# Interface edits in a nanobody against a Strongyloides thioredoxin-like protein

The target was a thioredoxin-like protein from Strongyloides.

Target sequence: MLPHLQNGWQVDQAILSEEDRVVVIRFGHDWDTQCMKMDETLFKIANKIKNFAVIYLVDITQVPCFNVMYELYDPVTVMFFFRNKHIMVDLGTGNNNKINWPIENGQELIDIIETVYRGARKGRGLVVSPKDYSTKYKY

Starting nanobody (VHH), numbered sequentially along the chain: QVQLVESGGGLVQAGDSLRLSCAASGRTSDIRRMGWFRQAPGKERERVASIDSSGGIADYADSVKGRFTISRDNAKRTLYLQMNTLKPEDTAVYYCAALTYRFSEYWGQGTQVTVSS

Co-folded model of the target and the binder:
């Protein structure tokens, strides 16, 4: 249901195609259980965020050219782009470059994306997540 | 605002090699990705290969993987396609293309490659 990008040309084309919306890209595999959980959340919120964001899925085996650059070694990775720039998010996890776990609460993900949108429109390359996830991976 | 001019096409025999060049001019600093596409008679245009502005990991169509190599020389603002072990099915017009940061696609005029059996 969510659109897939099939090669590096299409990924860069998608990132470049949006003047005023955040481009949200999920890297991983449709069959991965963590991706399935994240994709369910992304699908549920897609229409609610359509005025300020667009969502794409990328299979990291089919489209491997970003794997080293973006360190796509986790089962699921979500990254944000605005006007050709990768937008970092301080989630409290120590990794500002990506979300690498499934967020199952739709409103939490909406709030993150909206924060990215508002900050990136002001020219910021880094925003602070409204929710702190610093305890997510202490185990 | 970006102009692309291909060269290096021609008639060759199966098994031969050929190198295509694409000279870029204009606002080339805005280019995020360049690529080679081809169109055989009666077929739709298809992606052959692409490479990002840094010259990092190239992306290839399955039909040319292992035989073709895309590369760039940023100092000369030139994109290359090294085509080895050419086959008759590689016969097509080859187009250079660029994606810019301002969401513009630019295309060259094309150069004919004909591979005889």
């Amino acid at each position: 249901m969510l659109p897939h990008l099939q090669n590096g040309w299409q990924v860069d084309q998608a990132i470049l195609s949006e003047e005023d919306r955040v481009v949200v890209i999920r890297f991983g595999h449709d069959w991965d259980t963590q991706c399935m959980k994240m994709d369910e959340t992304l699908f549920k919120i897609a229409n609610k965020i359509k005025n300020f964001a667009v969502i794409y899925l990328v299979d990291i085996t089919q489209v491997p050219c970003f794997n080293v650059m973006y360190e796509l070694y986790d089962p699921v990775t979500v990254m944000f782009f605005f006007r050709n720039k990768h937008i970092m998010v301080d989630l409290g996890t120590g990794n500002n470059n990506k979300i690498n776990w499934p967020i199952e609460n739709g409103q939490e993900l909406i709030d993150i994306i909206e924060t990215v949108y508002r900050g990136a429109r002001k020219g910021r390359g880094l925003v602070v997540s409204p929710k702190d996830y610093s305890t997510k991976y202490k185990y | 605002q970006v102009q692309l001019v291909e060269s290096g096409g021609g008639l060759v025999q199966a098994g031969d090699s050929l190198r295509l060049s694409c000279a870029a001019s204009g606002r080339t600093s805005d280019i995020r990705r360049m690529g080679w596409f081809r169109q055989a008679p009666g077929k739709e245009r298809e992606r052959v290969a692409s490479i990002d502005s840094s010259g990092g990991i190239a992306d290839y169509a399955d039909s040319v993987k292992g035989r073709f190599t895309i590369s760039r020389d940023n100092a000369k603002r030139t994109l290359y396609l090294q085509m080895n072990t050419l086959k008759p099915e590689d016969t097509a017009v080859y187009y250079c293309a660029a994606l810019t940061y301002r969401f513009s696609e630019y295309w060259g005029q094309g150069t004919q490659v004909t591979v005889s059996s």

All structures were predicted, and every binding outcome was computed from them rather than measured.

## 1. E105M

Glu105, in the binder's CDR3, hydrogen-bonded to target Gln13. With methionine in its place, the variant ranked far lower than the starting design, which remained the template. No reliable binding pose emerged, probably because the thioether could not replace the carboxylate as a hydrogen-bond acceptor.

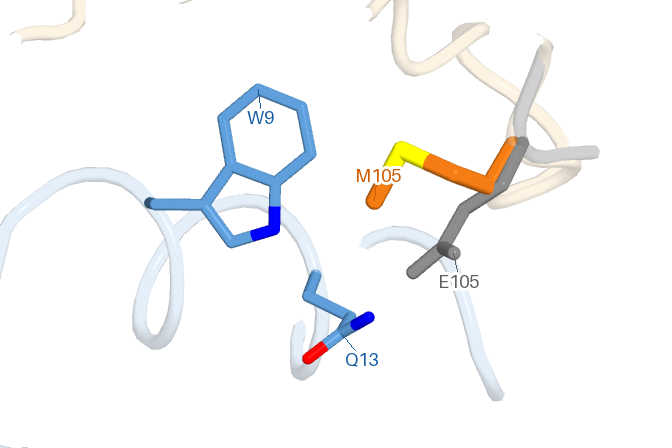
E105M overlaid on the template pose, with the old side chain in gray, the new one in orange, and target Trp9 and Gln13 in blue. Dashes in these pictures mark polar contacts in a single prediction; the text counts only contacts that most of the models share.

## 2. L99I

CDR3 Leu99 lay against Trp9, Asp12, Gln13 and Leu16, along one face of a target helix. Isoleucine was predicted to impair binding and was not kept. Its contacts could not be assigned, but branching nearer the backbone may have suited this surface less well.

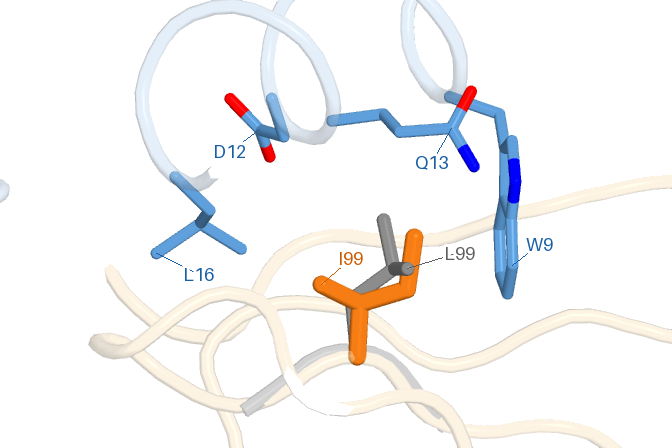
L99I overlaid on the template pose, with target Trp9, Asp12, Gln13 and Leu16.

## 3. R33S/D59S/L99F

Serines replaced CDR1 Arg33 and CDR2 Asp59, and the helix-facing Leu99 became phenylalanine. Arg33 had touched target Gly8 and Trp9 and formed a salt bridge with Asp12, while Asp59 had touched target Asn7. Both had hydrogen-bonded to the Gly8 backbone.

The modelled interface deteriorated, and the template stood. The pose was uncertain. Lost polar contacts were a plausible cause, although the three effects could not be separated.

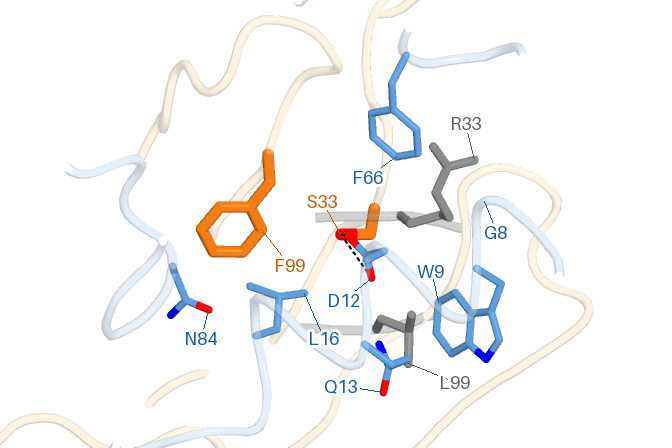
R33S and L99F, with target residues including Gly8, Trp9, Asp12 and Leu16.

## 4. S50V

Ser50 of CDR2, which only grazed target Trp9, became valine. Predicted affinity fell sharply, and the edit was dropped. The variant had no dependable pose, perhaps because a branched, nonpolar side chain crowded the space beside the indole ring.

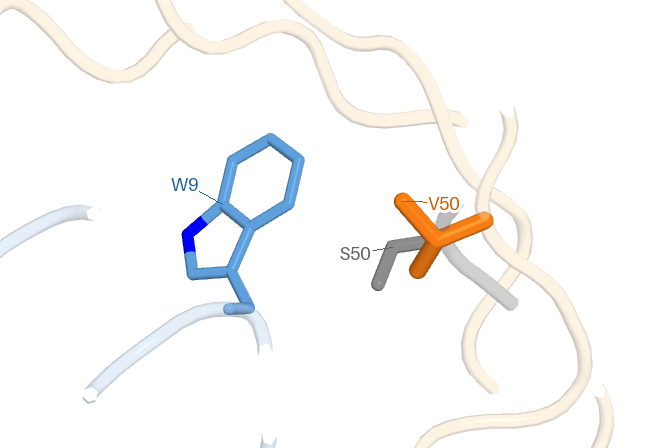
S50V beside target Trp9.

## 5. D59F

Phenylalanine replaced binder Asp59, which contacted target Asn7 and bonded to the Gly8 backbone. The variant was expected to be a much weaker binder and was discarded. Its placement was unresolved, but a phenyl ring cannot accept a backbone hydrogen bond as a carboxylate does, which probably mattered.

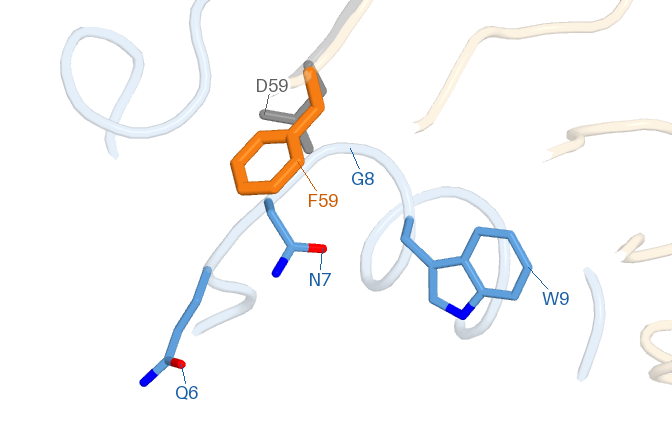
D59F overlaid on the template pose, with target Gln6, Asn7, Gly8 and Trp9.

## 6. R33L

Binder Arg33, which engaged target Gly8, Trp9 and Asp12, became leucine. The variant ranked far below the template and was set aside. No trustworthy contacts were obtained. Leucine's hydrocarbon surface presumably could not compensate for the missing salt bridge and backbone hydrogen bond.

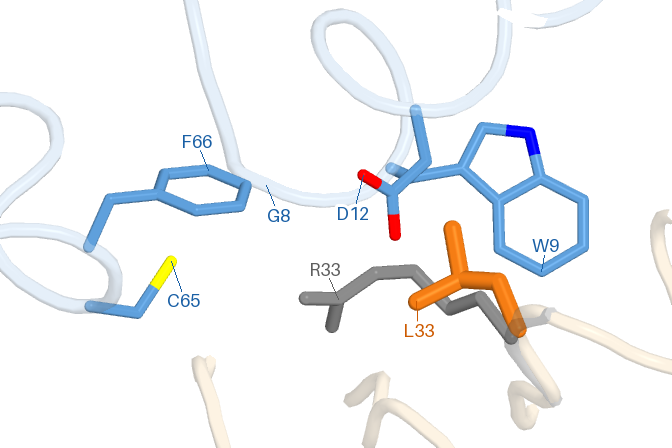
R33L overlaid on the template pose, with target Gly8, Trp9, Asp12, Cys65 and Phe66.

## 7. S50V/T100F/R102T

Valine at binder position 50, near target Trp9, was combined with two CDR3 edits. Thr100 had brushed target Leu16, and Arg102 had no consistent partner. The modelled interface deteriorated severely, leaving the template unchanged. The pose was undefined. Since S50V alone had caused a large decline, little could be inferred about the other edits.

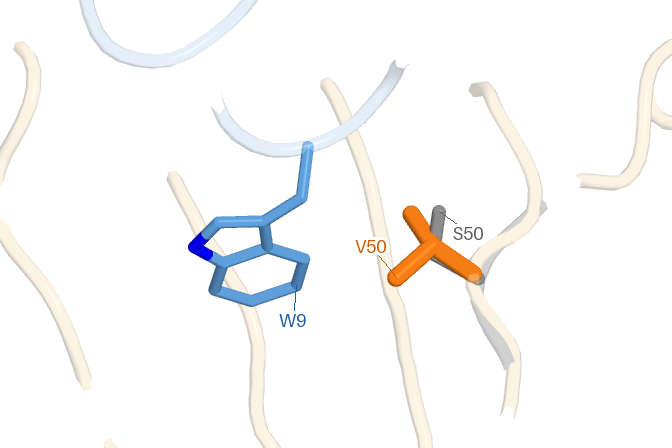
S50V from this variant overlaid on the template pose, beside target Trp9.

## 8. R33L/F103L/S104P

Leucine again replaced Arg33, the salt-bridge partner of target Asp12. It also replaced CDR3 Phe103, which rested on target Leu16 and Ser17, while binder Ser104, without a steady contact, became proline.

The combination was predicted to impair binding greatly and was not adopted. The variant could not be placed reliably. R33L was probably sufficient to explain this, masking any effect of its companions.

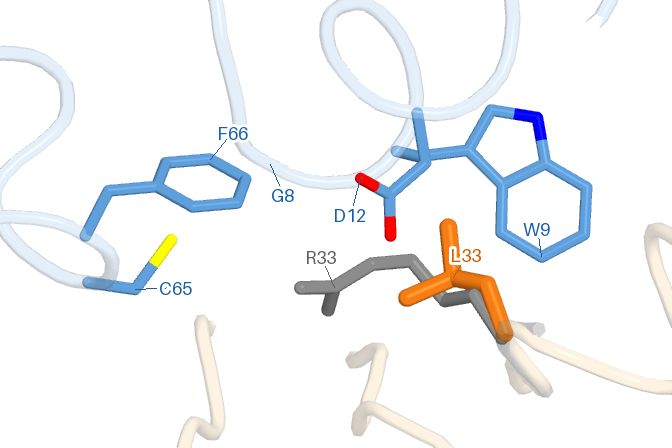
R33L from this variant overlaid on the template pose, with target Gly8, Trp9, Asp12, Cys65 and Phe66.

## 9. D59N

Binder Asp59, bonded to the backbone of target Gly8, was exchanged for its neutral amide counterpart. Predicted affinity fell steeply, so aspartate stayed. No clear pose was found. Because asparagine is similar in size and can still form hydrogen bonds, the result suggested a role for negative charge, which is often favorable near the start of a helix, where Gly8 sat.

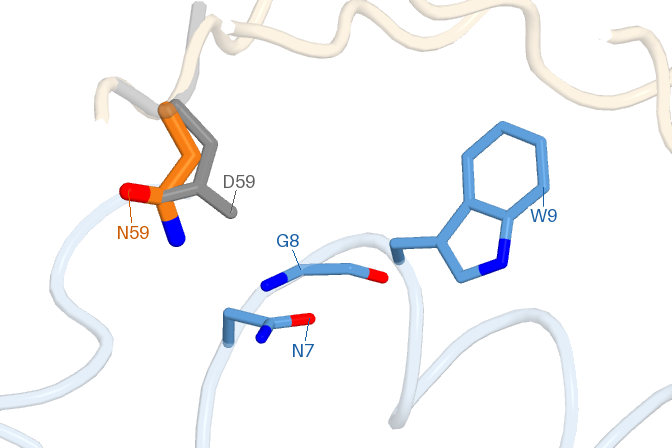
D59N overlaid on the template pose, with target Asn7, Gly8 and Trp9.

## 10. A98F

CDR3 Ala98 made only marginal contact with target Trp9. The phenylalanine variant ranked lower and was not carried forward. Its contacts were uncertain, but the large ring may have disturbed the neighboring binder residues Ala97 and Leu99, both of which lay against Trp9.

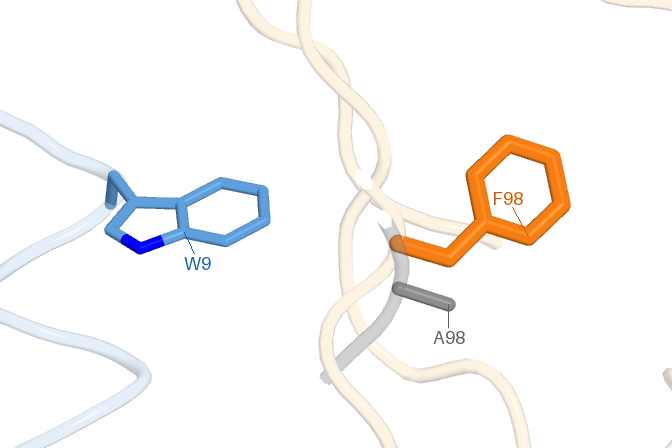
A98F near target Trp9.

## 11. D59Y

Tyrosine took the place of binder Asp59, beside target Asn7 and Gly8. A much weaker binder was predicted, and the template was retained. Again there was no settled pose. A hydroxyl on the ring apparently offered no substitute for the compact, charged carboxylate.

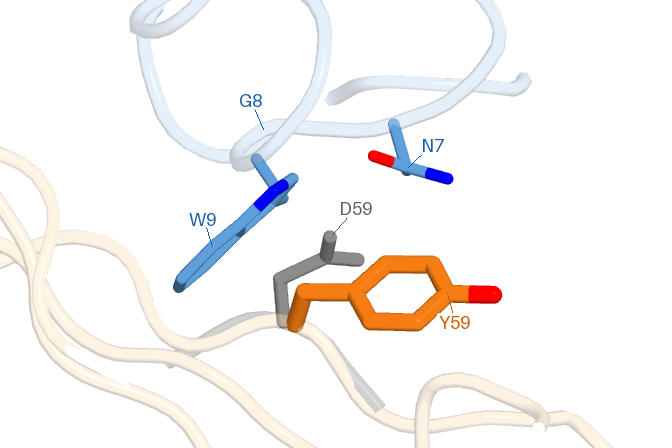
D59Y overlaid on the template pose, with target Asn7, Gly8 and Trp9.

## 12. I57Y/D59H/A98M

CDR2 Ile57, which contacted target Cys65 and Val68, became tyrosine. Histidine replaced Asp59 at the target's Gly8, and methionine replaced Ala98 near its Trp9. The variant ranked far lower and was dropped. Its binding geometry was unresolved. Loss of Asp59 was a likely contributor, although added bulk at the other sites could also have mattered.

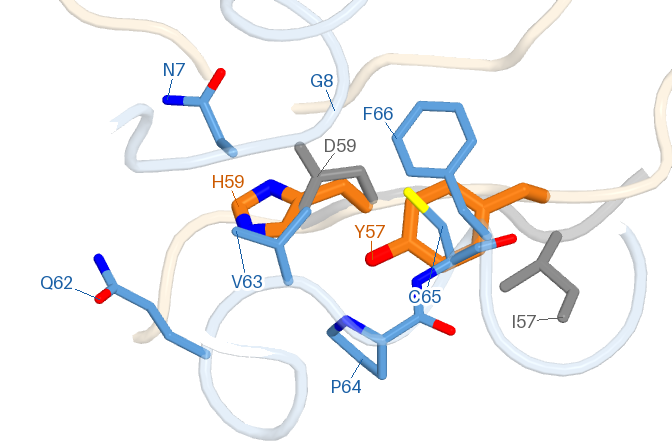
D59H and I57Y overlaid on the template pose, with target Asn7, Gly8 and Gln62 through Phe66.

## 13. R32K

CDR1 Arg32 formed a salt bridge with target Asp12 and lay against Leu16. With lysine here, the modelled interface improved, and the variant became the template. Lys32 preserved both interactions and added packing and a hydrogen bond with Asn84 in a target loop. Reaching this partner while keeping the positive charge probably explained the gain.

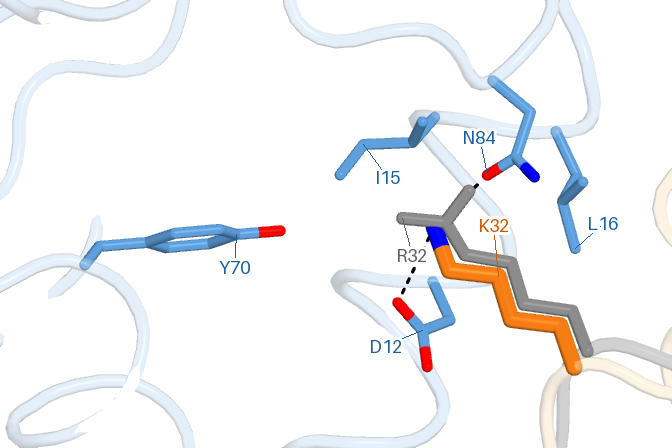
R32K with target Asp12, Ile15, Leu16, Tyr70 and Asn84.

## 14. S50G/D52I/D59T

Three CDR2 residues changed together. In the new template, Ser50 rested against target Trp9, Asp52 grazed target Met69, and Asp59 still engaged target Asn7 and Gly8. Predicted affinity fell markedly, and none of the edits was kept. No reliable pose was obtained. The result fitted the other Asp59 replacements, although no edit was isolated.

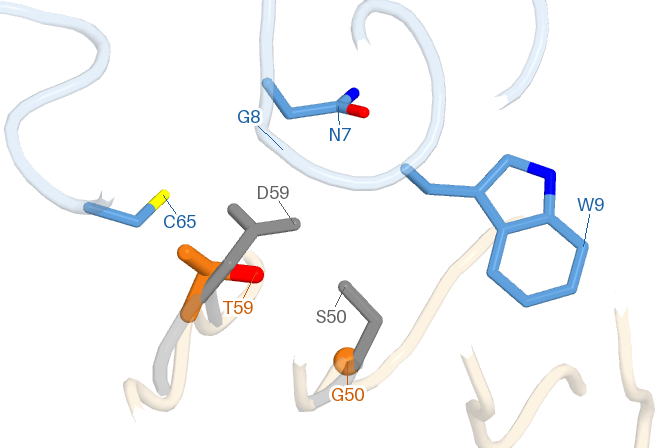
D59T and S50G overlaid on the template pose, with target Asn7, Gly8, Trp9 and Cys65.

## 15. K32R/A58T/T100S

Binder Lys32, which contacted target Asp12, Leu16 and Asn84, reverted to arginine. CDR2 Ala58, with no steady partner, became threonine, and CDR3 Thr100, at the edge of target Leu16, became serine. The set was predicted to improve binding and formed the next template.

Arg32 kept the Asp12 salt bridge, Leu16 contact and Asn84 hydrogen bond, and also reached target Ile15 and bonded to the Asn84 backbone. Thr58 and Ser100 only brushed target Cys65 and Leu16, respectively. Binder Asp59 shifted its packing from target Asn7 to Gly8 and Cys65, and binder Tyr101 regained contact with Leu16. Since the original Arg32 had lacked the Asn84 bonds, one or both accompanying edits may have adjusted how the loops sat.

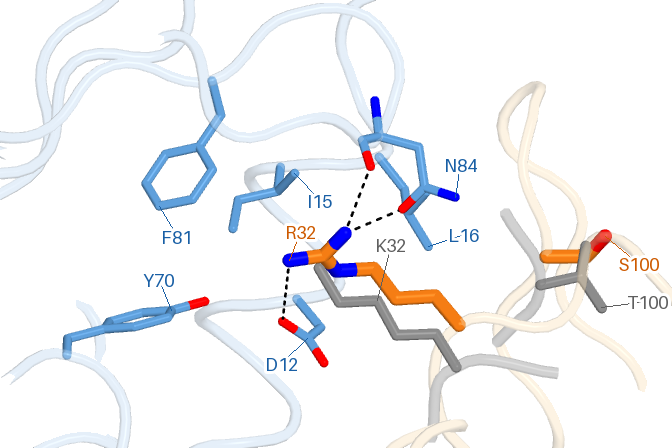
K32R and T100S with target Asp12, Ile15, Leu16, Tyr70, Phe81 and Asn84.

## 16. E105M

Binder Glu105, still hydrogen-bonded to target Gln13, was changed to methionine in the updated template. The modelled interface deteriorated substantially, and glutamate was retained.

Met105 lay against target Trp9, and binder Leu99 gained contact with Leu16, but the Gln13 bond disappeared. Binder Arg32 also lost its packing against target Asp12 and Ile15 and its bond to the Asn84 backbone. This suggested that Glu105 helped orient the wider interface.

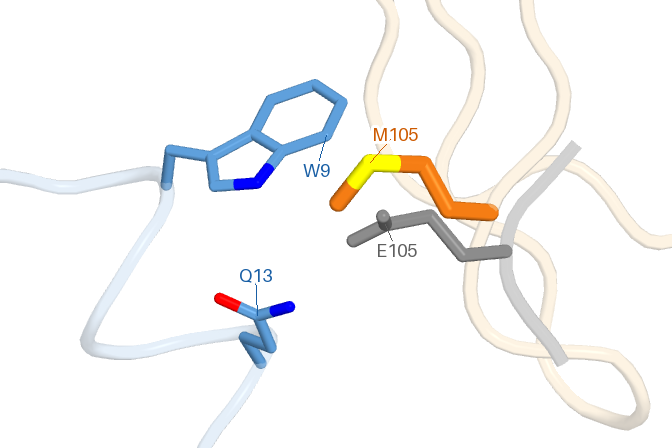
E105M with target Trp9 and Gln13.

## 17. S104P

CDR3 Ser104, which had no consistent target contact, became proline, this time as a single edit. Predicted affinity rose, and the edit was kept. Pro104 made no steady contact either, so contacts did not explain the gain. Proline restricts backbone motion and may have favored a loop shape suited to the target.

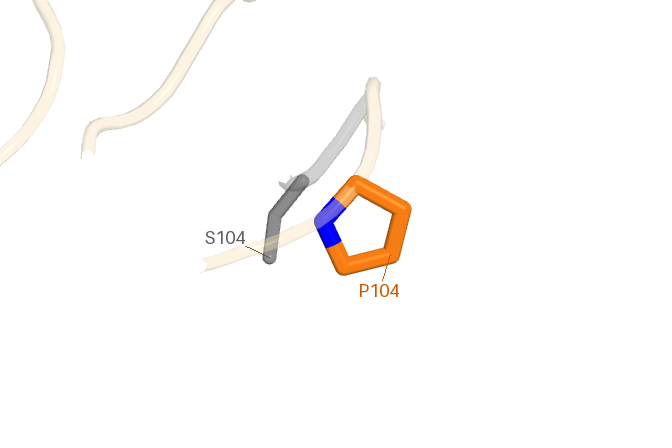
S104P, with no target residue close enough to be drawn.

## Final design and target preferences

Variant 17 was the best design overall. It differed from the start by A58T/T100S/S104P, ranked far higher, and had a confidently predicted interface.

Final sequence: QVQLVESGGGLVQAGDSLRLSCAASGRTSDIRRMGWFRQAPGKERERVASIDSSGGITDYADSVKGRFTISRDNAKRTLYLQMNTLKPEDTAVYYCAALSYRFPEYWGQGTQVTVSS

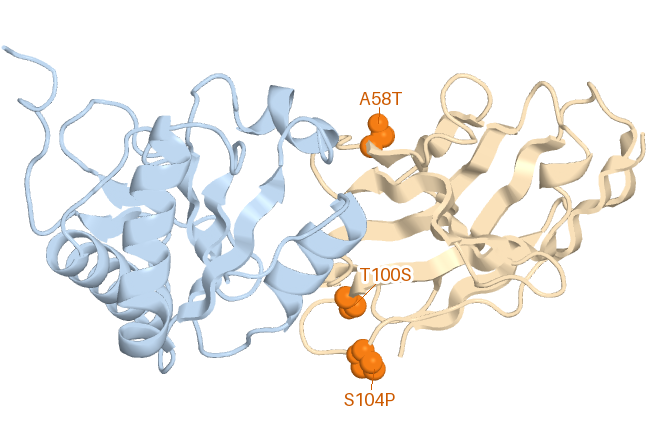
The final complex, with the target in pale blue, the binder in pale orange, and side chains that differ from the start as orange spheres.

The predictions favored a binder that held the target helix from Gly8 to Leu16 through specific polar contacts. Arg33 and Asp59 bonded to the Gly8 backbone, Arg32 and Arg33 paired with Asp12, and Glu105 bonded to Gln13. Position 32 accepted either lysine or arginine, with the higher-ranked designs also reaching target Asn84.

Close packing surrounded these anchors. Binder Phe37, Ser50, Ala97 and Leu99 enclosed target Trp9, with serine preferred over valine at 50 and leucine over isoleucine at 99. Further out, Ile57 covered target Cys65, Phe66 and Met69, Tyr101 met target Leu16, Arg83 and Asn84, and Arg102 paired with target Glu19 despite the nearby like charge of Arg83. None of these three was edited alone.

The predictions disfavored removing the charge at binder positions 33, 59 or 105, even by a change as mild as D59N, and adding bulk at 50 or 98. They favored keeping those residues and making modest edits at loop positions with little direct target contact.